The target is 8-oxo-dGTP diphosphatase from an Acidobacteriota bacterium.

Target sequence: MHREGTTLRHLSDDATLPHVCPARAQDGDGTERGKGAVMTLDARQRLIVVLAAVIEDDGRRLLVARRPEGTHLAGYWEFPGGKCEPGESHEDCLRRELREELGADADIGDELLVTEHAYPDRRIRLHFRRCRLLDRPRPLVGQQLRWIARHELHTLEFPPADRELIALLREAGHDG

Starting minibinder: MSEEERRRIYEKFKAAYVLLAMIDDEEDEIIRRIGKYGLEEAFRKFLEFLEERKRRGLPSTYSPEAFIRFAMEVLQ

Here is the predicted structure of the unmutated complex.
């Protein structure tokens, strides 16, 4: 493993962190020299894989869900999905999450976007996959469901991590 | 620091926290520690922490990663 920078001596005394490594940038040719026996925590210690379903209907509308009232972060809109379990394929994860959240089986399609977000103790990788439901969705976990036109996505508040996906979906809608 | 700069920094911290909090559950230590105070107060505490570090001549930076590390290692 190649490390950028050499030193994280004691985390409680140092508010300066190593650079968050974007998936595209640092793994290819890091030549940074570590000092001797200095212990360095790897910013990629835990990988959390999250699958999110970009669900389209025949009119190219998208199914989105608003987090239920009384929960942490209530009011944000999101794409249905969740964390992969150990040993679970991405397709199995999506089918399980969609059954749990929507009561619906689905055909799992192409991957539209992958984003990665690094934290001091974990990395979160978001996989956005196109899906088509085989059943009418039902809001099984207290969420509010909405079919929304792509050009209206900007009227809803999504987590900032979804911004790239939202932009991609809106651009695709211009042709339609 | 100007009010515009403070808000710009806060929005980056909010972005980092929101993703983490939507993915992991409330039992996660970072989520729990920040949630105990609320994001705005946790942010204020972080700014105080950085000011003290500056007074001690220690490295300090206004990054989302530093804020999450503060929550991990310092925030009670």
């Amino acid at each position: 493993m190649h490390r950028e920078g050499t030193t994280l001596r004691h985390l409680s005394d140092d508010a300066t962190l190593p650079h968050v490594c974007p998936a595209r940038a640092q793994d290819g040719d890091g030549t940074e020299r570590g000092k001797g026996a200095v212990m360095t925590l790897d910013a990629r210690q835990r990988l959390i894989v999250v699958l999110a379903a970009v669900i389209e209907d025949d009119g190219r509308r998208l199914l989105v869900a608003r987090r239920p009232e009384g929960t942490h972060l209530a009011g944000y809109w999101e794409f249905p999905g969740g964390k992969c379990e150990p040993g679970e394929s991405h397709e199995d994860c999506l089918r399980r999450e969609l059954r749990e959240e929507l009561g619906a089986d689905a055909d799992i399609g192409d991957e539209l976007l992958v984003t990665e977000h690094a934290y001091p103790d974990r990395r979160i990788r978001l996989h956005f996959r196109r899906c088509r439901l085989l059943d009418r969705p039902r809001p099984l976990v207290g969420q509010q469901l909405r079919w929304i036109a792509r050009h209206e996505l900007h009227t809803l508040e999504f987590p900032p991590a979804d911004r790239e996906l939202i932009a991609l979906l809106r651009e695709a809608g211009h042709d339609g | 620091m100007s009010e515009e700069e403070r808000r710009r920094i806060y929005e980056k911290f909010k972005a980092a926290y929101v993703l983490l909090a939507m993915i992991d559950d409330e039992e996660d230590e970072i989520i729990r520690r920040i949630g105990k105070y609320g994001l705005e107060e946790a942010f204020r505490k972080f700014l105080e922490f950085l000011e003290e570090r500056k007074r001690r001549g220690l490295p300090s930076t206004y990054s989302p990663e530093a804020f999450i590390r503060f929550a991990m290692e310092v925030l009670q």

All structures and effects on binding described here are computed predictions, not measurements.

## Mutant 1: E26P and I68F

The binder substitutions E26P and I68F are together predicted to be beneficial. Loop residue E26 only grazes the target's H72, and proline makes no lasting contact. In helix 4, I68 lies against target Y119 and P120, whereas F68 meets P120 and D121, and an aromatic face may suit that proline ring. As the pose shifts, binder D28 gains a salt bridge to target R46, while binder I23 leaves target I124. Both substitutions are carried forward.

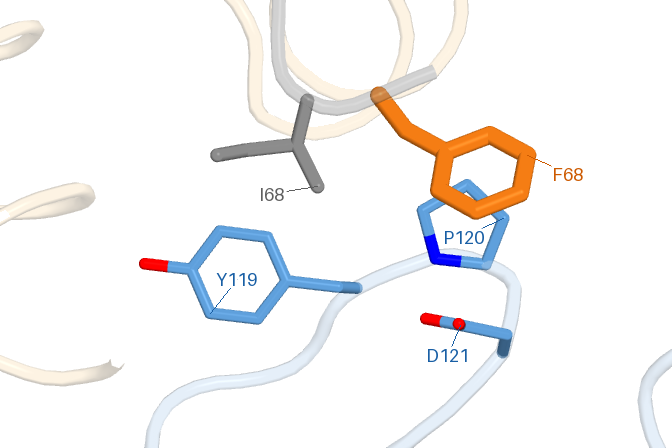
I68F beside target Y119, P120 and D121, with the old side chain gray, the new one orange and target residues blue. Dashes in these pictures mark polar contacts in a single prediction; the text counts only contacts that most of the models share.

## Mutant 2: A16D, L20F and P64H

With A16D, L20F and P64H, predicted affinity is much lower than for the best design so far, mutant 1. In helix 1, D16 adds a hydrogen bond to target Y119, and F20 rests against target Y119, R122 and I124, which leucine only brushes. H64, in helix 4, loses proline's contact with Y119. The binder adopts a different pose, perhaps because a charge is poorly accommodated at position 16.

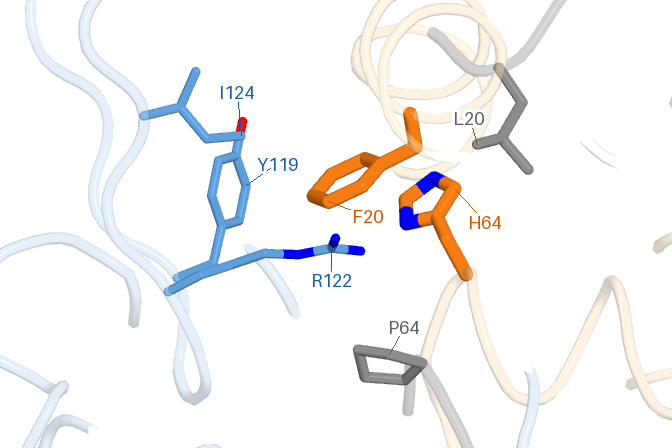
L20F and P64H near target Y119, R122 and I124, with the old binder laid onto the new pose.

## Mutant 3: V18L, L20W and I23V

Combining V18L, L20W and I23V is computed to be strongly unfavorable. V18, in helix 1, nestles among target L73, Y76 and P159, but the longer leucine loses P159. W20 engages target Y119, R122 and I124, while loop residue 23 trades target V50 and K83 for I48 and I124. The added bulk may push helix 1 out of its close fit.

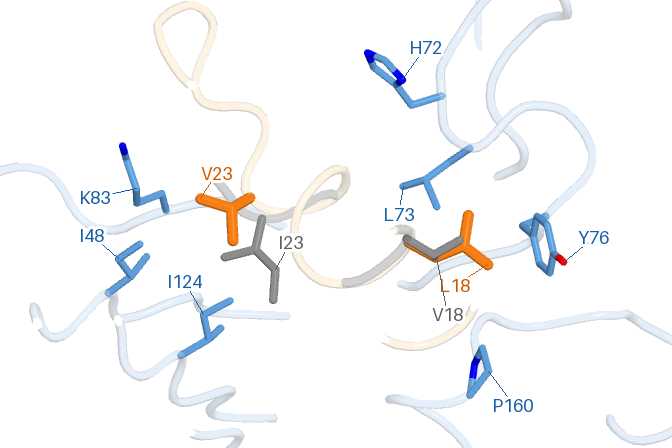
V18L and I23V with target I48, L73, Y76, K83 and I124, the old binder laid onto the new pose.

## Mutant 4: V18L, Y62F and F68R

The mutant carrying V18L, Y62F and F68R is far inferior by the score. It cannot be placed reliably on the target, so its contacts are unknown. The substitutions reshape the side chain facing target L73, Y76 and P159, remove a hydroxyl near target Y119, and replace the ring on target P120 with a flexible cation. Any of these could contribute.

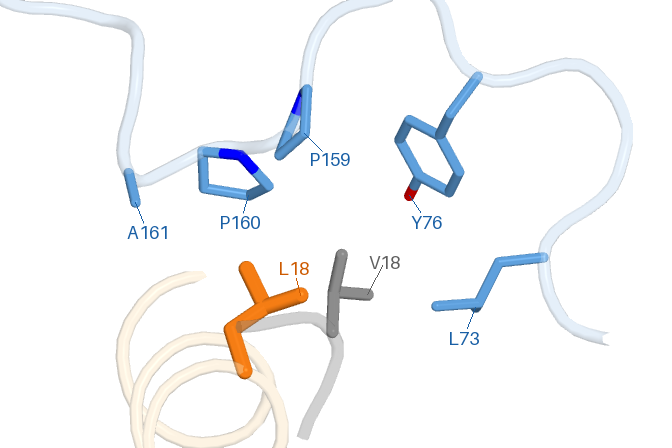
V18L near target L73, Y76 and P159, with the mutant laid onto the earlier design's pose.

## Mutant 5: E11W and A16V

E11W with A16V is predicted to be deleterious. W11, in helix 1, reaches target P160 and R163, where glutamate has no stable partner, and V16 still touches target Y119. In the shifted pose, binder K14 pairs with target E157, but binder D28 loses target R46 and binder F67 leaves Y119. A branched side chain may crowd position 16.

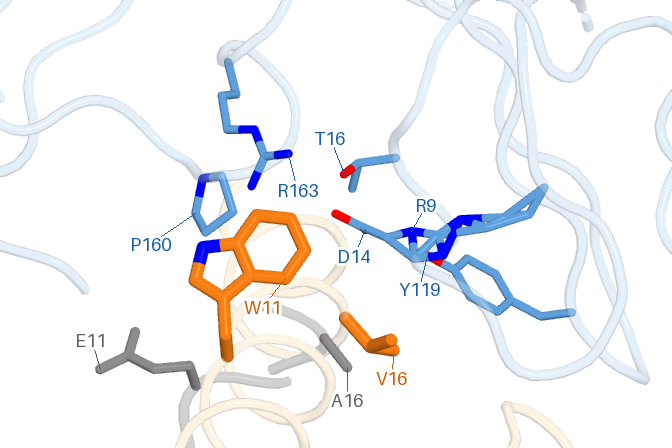
E11W and A16V with target Y119, P160 and R163.

## Mutant 6: I9T and P64H

The pair I9T and P64H is predicted to be neutral. Position 9, in helix 1, has no persistent target contact as either residue. H64 keeps proline's contact with target Y119 and adds A118, so histidine appears tolerated here. Mutant 1 remains the best design so far.

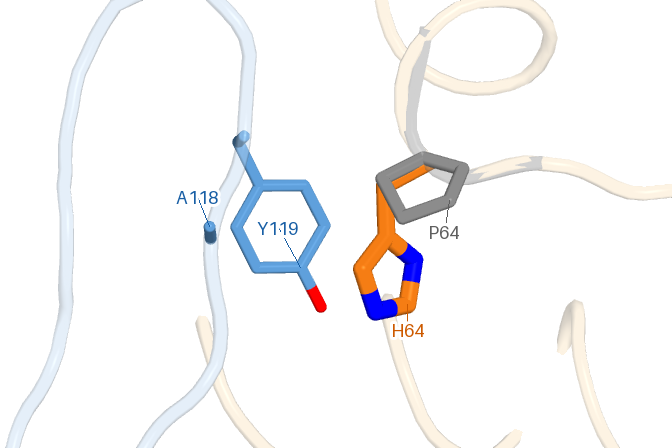
P64H beside target A118 and Y119, with the old binder laid onto the new pose.

## Mutant 7: D24W and D28Q

Predicted affinity is far lower after D24W and D28Q. Both loop aspartates form salt bridges with target R46 and R122. In their place, W24 merely skims target K83, and Q28 finds no regular partner. Removing negative charge opposite this basic patch is the likely cost, and new hydrophobic contacts from binder L19 and I23 do not compensate.

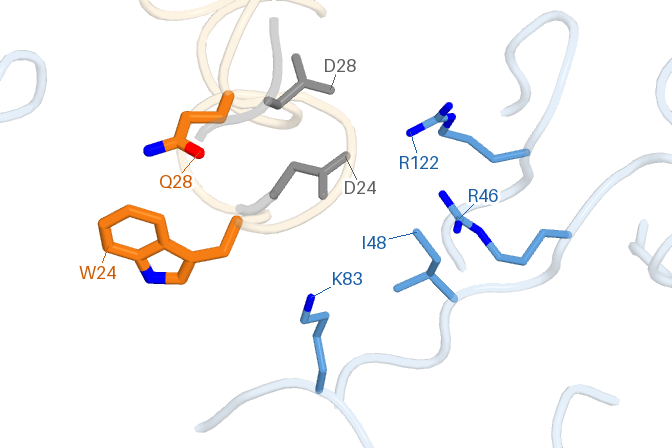
D24W and D28Q near target R46, K83 and R122.

## Mutant 8: V18R and M22L

V18R together with M22L is computed to be highly unfavorable. The binder takes a different pose, with R18 hydrogen bonding to the backbone of target L73 but losing P159. M22, in helix 1, reaches target R67, L73, E78 and P159, whereas leucine retains only L73. Methionine's slender, flexible chain probably enters space that a branched one cannot.

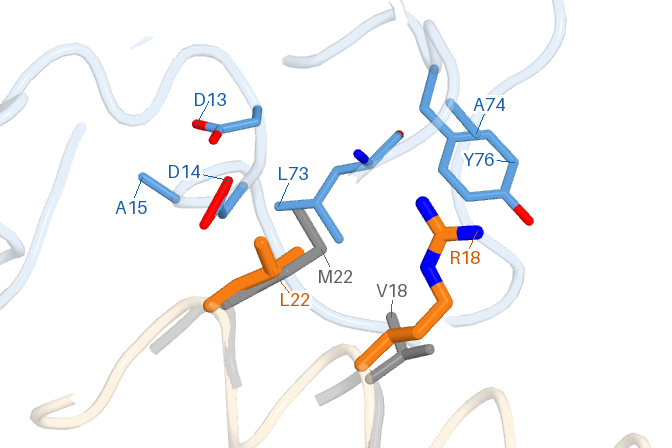
V18R and M22L near target L73 and Y76, with the old binder laid onto the new pose.

## Mutant 9: V18M, I30E and P64K

By the score, the combination of V18M, I30E and P64K is inferior. M18 keeps valine's partners and adds target P160. E30, in helix 2, forms a salt bridge with target R122 but approaches the like charge of D121. K64 trades target Y119 for a hydrogen bond to the A118 backbone. Binder Y17, F67 and F68 lose their packing with target H72, Y119 and D121, respectively, which may outweigh the gains.

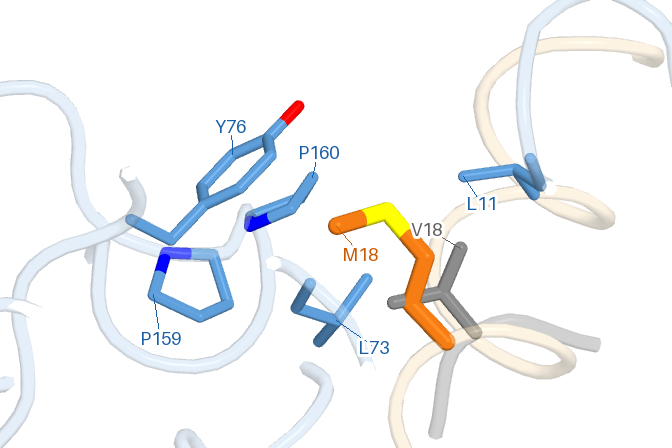
V18M among target L73, Y76, P159 and P160, with the old binder laid onto the new pose.

## Mutant 10: E11K and E65D

E11K and E65D leave predicted affinity about the same, and neither is kept. Position 11 stays clear of the target despite the reversed charge. In helix 4, the shorter D65 only just reaches target P120, against which glutamate rests. Both positions appear peripheral.

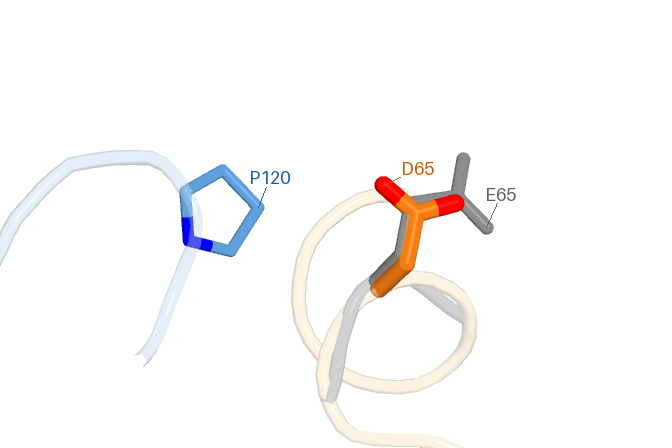
E65D beside target P120.

## Mutant 11: V18L and D28P

V18L paired with D28P is predicted to be severely deleterious. Leucine again touches target L73 and Y76 without P159, and proline gives up the salt bridges to target R46 and R122. Each substitution alters a position involved in earlier large losses, so neither can be blamed alone.

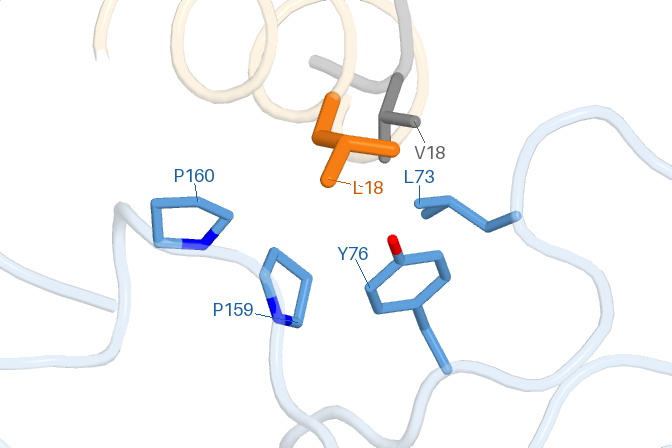
V18L with target L73, Y76, P159 and P160.

## Mutant 12: Y17Q, A21S and M22V

The helix 1 substitutions Y17Q, A21S and M22V are computed to be very unfavorable. No dependable pose emerges. In the best design so far, Y17 hydrogen bonds to target H72, A21 touches target L73, and M22 extends toward target R67 and E78. Smaller or more polar residues plausibly weaken this whole face.

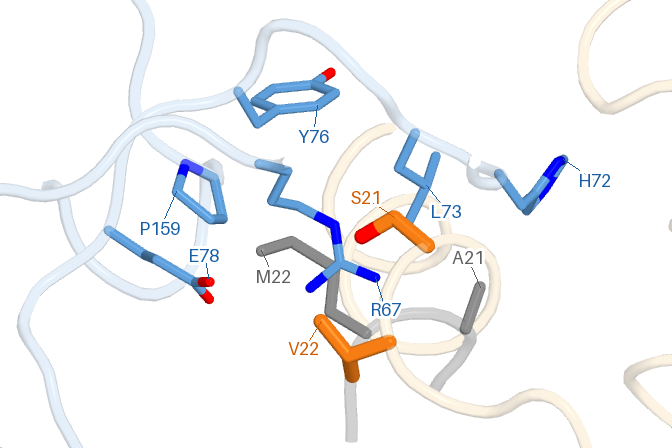
A21S and M22V near target R67, L73, E78 and P159, with the mutant laid onto the earlier design's pose.

## Mutant 13: A16G, A21R and F67L

Introducing A16G, A21R and F67L gives lower predicted affinity. G16 makes a backbone hydrogen bond to target Y119 but lacks alanine's methyl group, and L67, in helix 4, largely withdraws from the same ring. R21 adds target H72 to its contact with L73. Thinner cover over Y119 may explain the decline, along with the lost salt bridge from binder D28 to target R46.

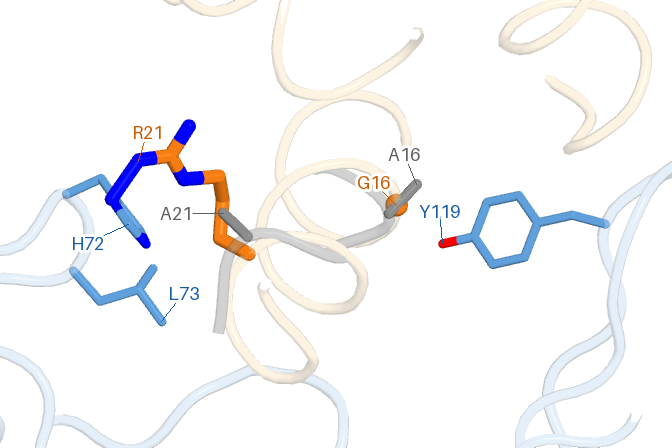
A16G and A21R with target H72, L73 and Y119.

## Mutant 14: A16P, M22Y and Y62F

A mutant with A16P, M22Y and Y62F is markedly inferior by the score. P16 has a backbone hydrogen bond to target Y119, but proline may distort helix 1. Y22 keeps target E78 and exchanges R67, L73 and P159 for V50 and L126, suggesting that the rigid ring cannot follow methionine's path. Loop residue 62 loses its marginal contact with Y119, and binder P64 and F67 also leave that ring.

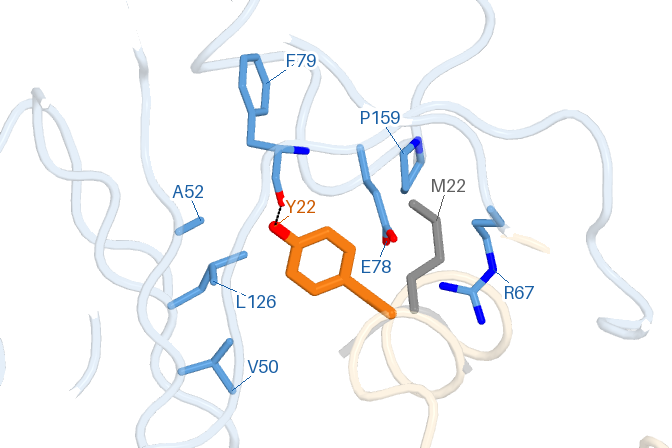
M22Y among target V50, R67, E78, L126 and P159, with the old binder laid onto the new pose.

## Mutant 15: K14L, V18I and I30P

Taken together, K14L, V18I and I30P are predicted to be deleterious. I18 retains valine's partners and adds target P160. L14, in helix 1, gives up a positive charge near target E157, and P30 loses a faint contact with target D121 and R122. Proline may disturb helix 2, and the shifted pose separates nearby binder D28 from target R46.

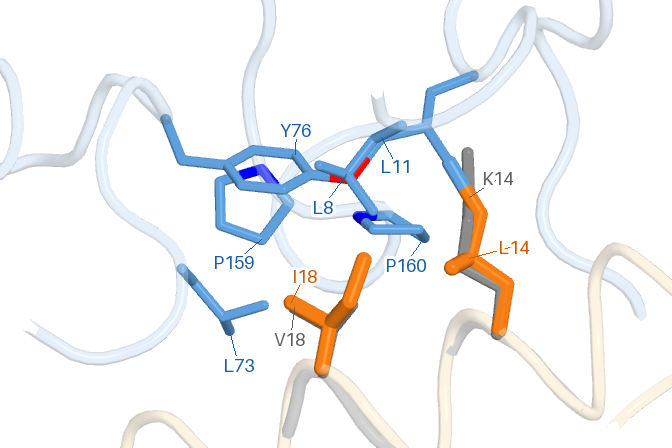
K14L and V18I near target L73, Y76, P159 and P160, with the old binder laid onto the new pose.

## Mutant 16: L20F, G35R and P64H

With L20F, G35R and P64H, predicted affinity is higher. F20 settles against target Y119, R122 and I124, apparently filling space that leucine leaves open, and H64 maintains contact with Y119. R35, in helix 2, lies near the like charge of target R67, so its contacts explain no gain. As the pose shifts, binder K14 and D25 gain salt bridges to target E157 and R46, respectively, and binder I23 moves from target K83 to I124.

All three substitutions are kept, and none can be credited alone. Since mutant 2 also carries L20F and P64H, its large loss probably stems from A16D, although G35R differs as well.

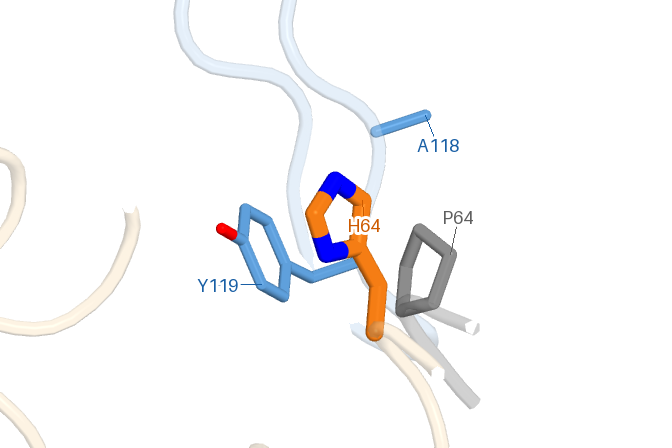
P64H beside target A118 and Y119.

## What the target asks of a binder

The best design overall is mutant 16, which carries L20F, E26P, G35R, P64H and I68F and is far superior to the start by the score.

Final sequence: MSEEERRRIYEKFKAAYVLFAMIDDPEDEIIRRIRKYGLEEAFRKFLEFLEERKRRGLPSTYSHEAFFRFAMEVLQ

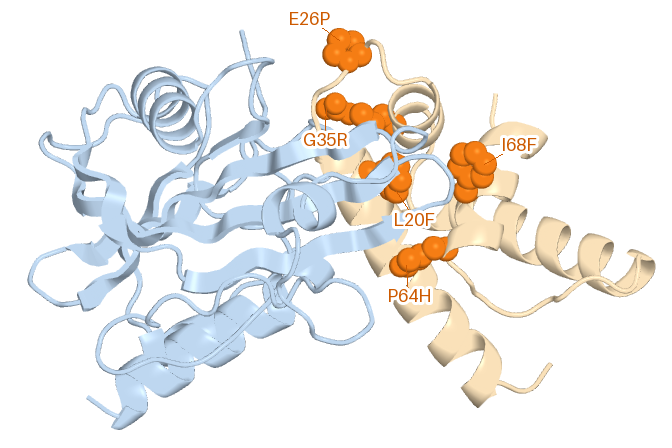
The final complex, with the target pale blue, the binder pale orange and side chains that differ from the start as orange spheres.

The predictions favor a closely fitted helix 1. Binder V18 suits target L73, Y76 and P159, with flexible M22 reaching R67 and E78. Binder A15 and A21 sit against target P160 and L73, Y17 hydrogen bonds to target H72, and L19 covers target H117, I124 and L126. Around target Y119 and P120, the favored arrangement is a small A16 with aromatic side chains at binder positions 20, 67 and 68.

They also favor complementary charges: an acidic binder loop spanning D24, D25 and D28 opposite target R46, K83 and R122, and binder K14 opposite target E157. Positions 9, 11 and 65 appear more permissive.

The changes to avoid are enlarging V18, replacing A16 or M22, and removing the loop's negative charge. Every mutant that does so has lower predicted affinity, though each carries more than one substitution.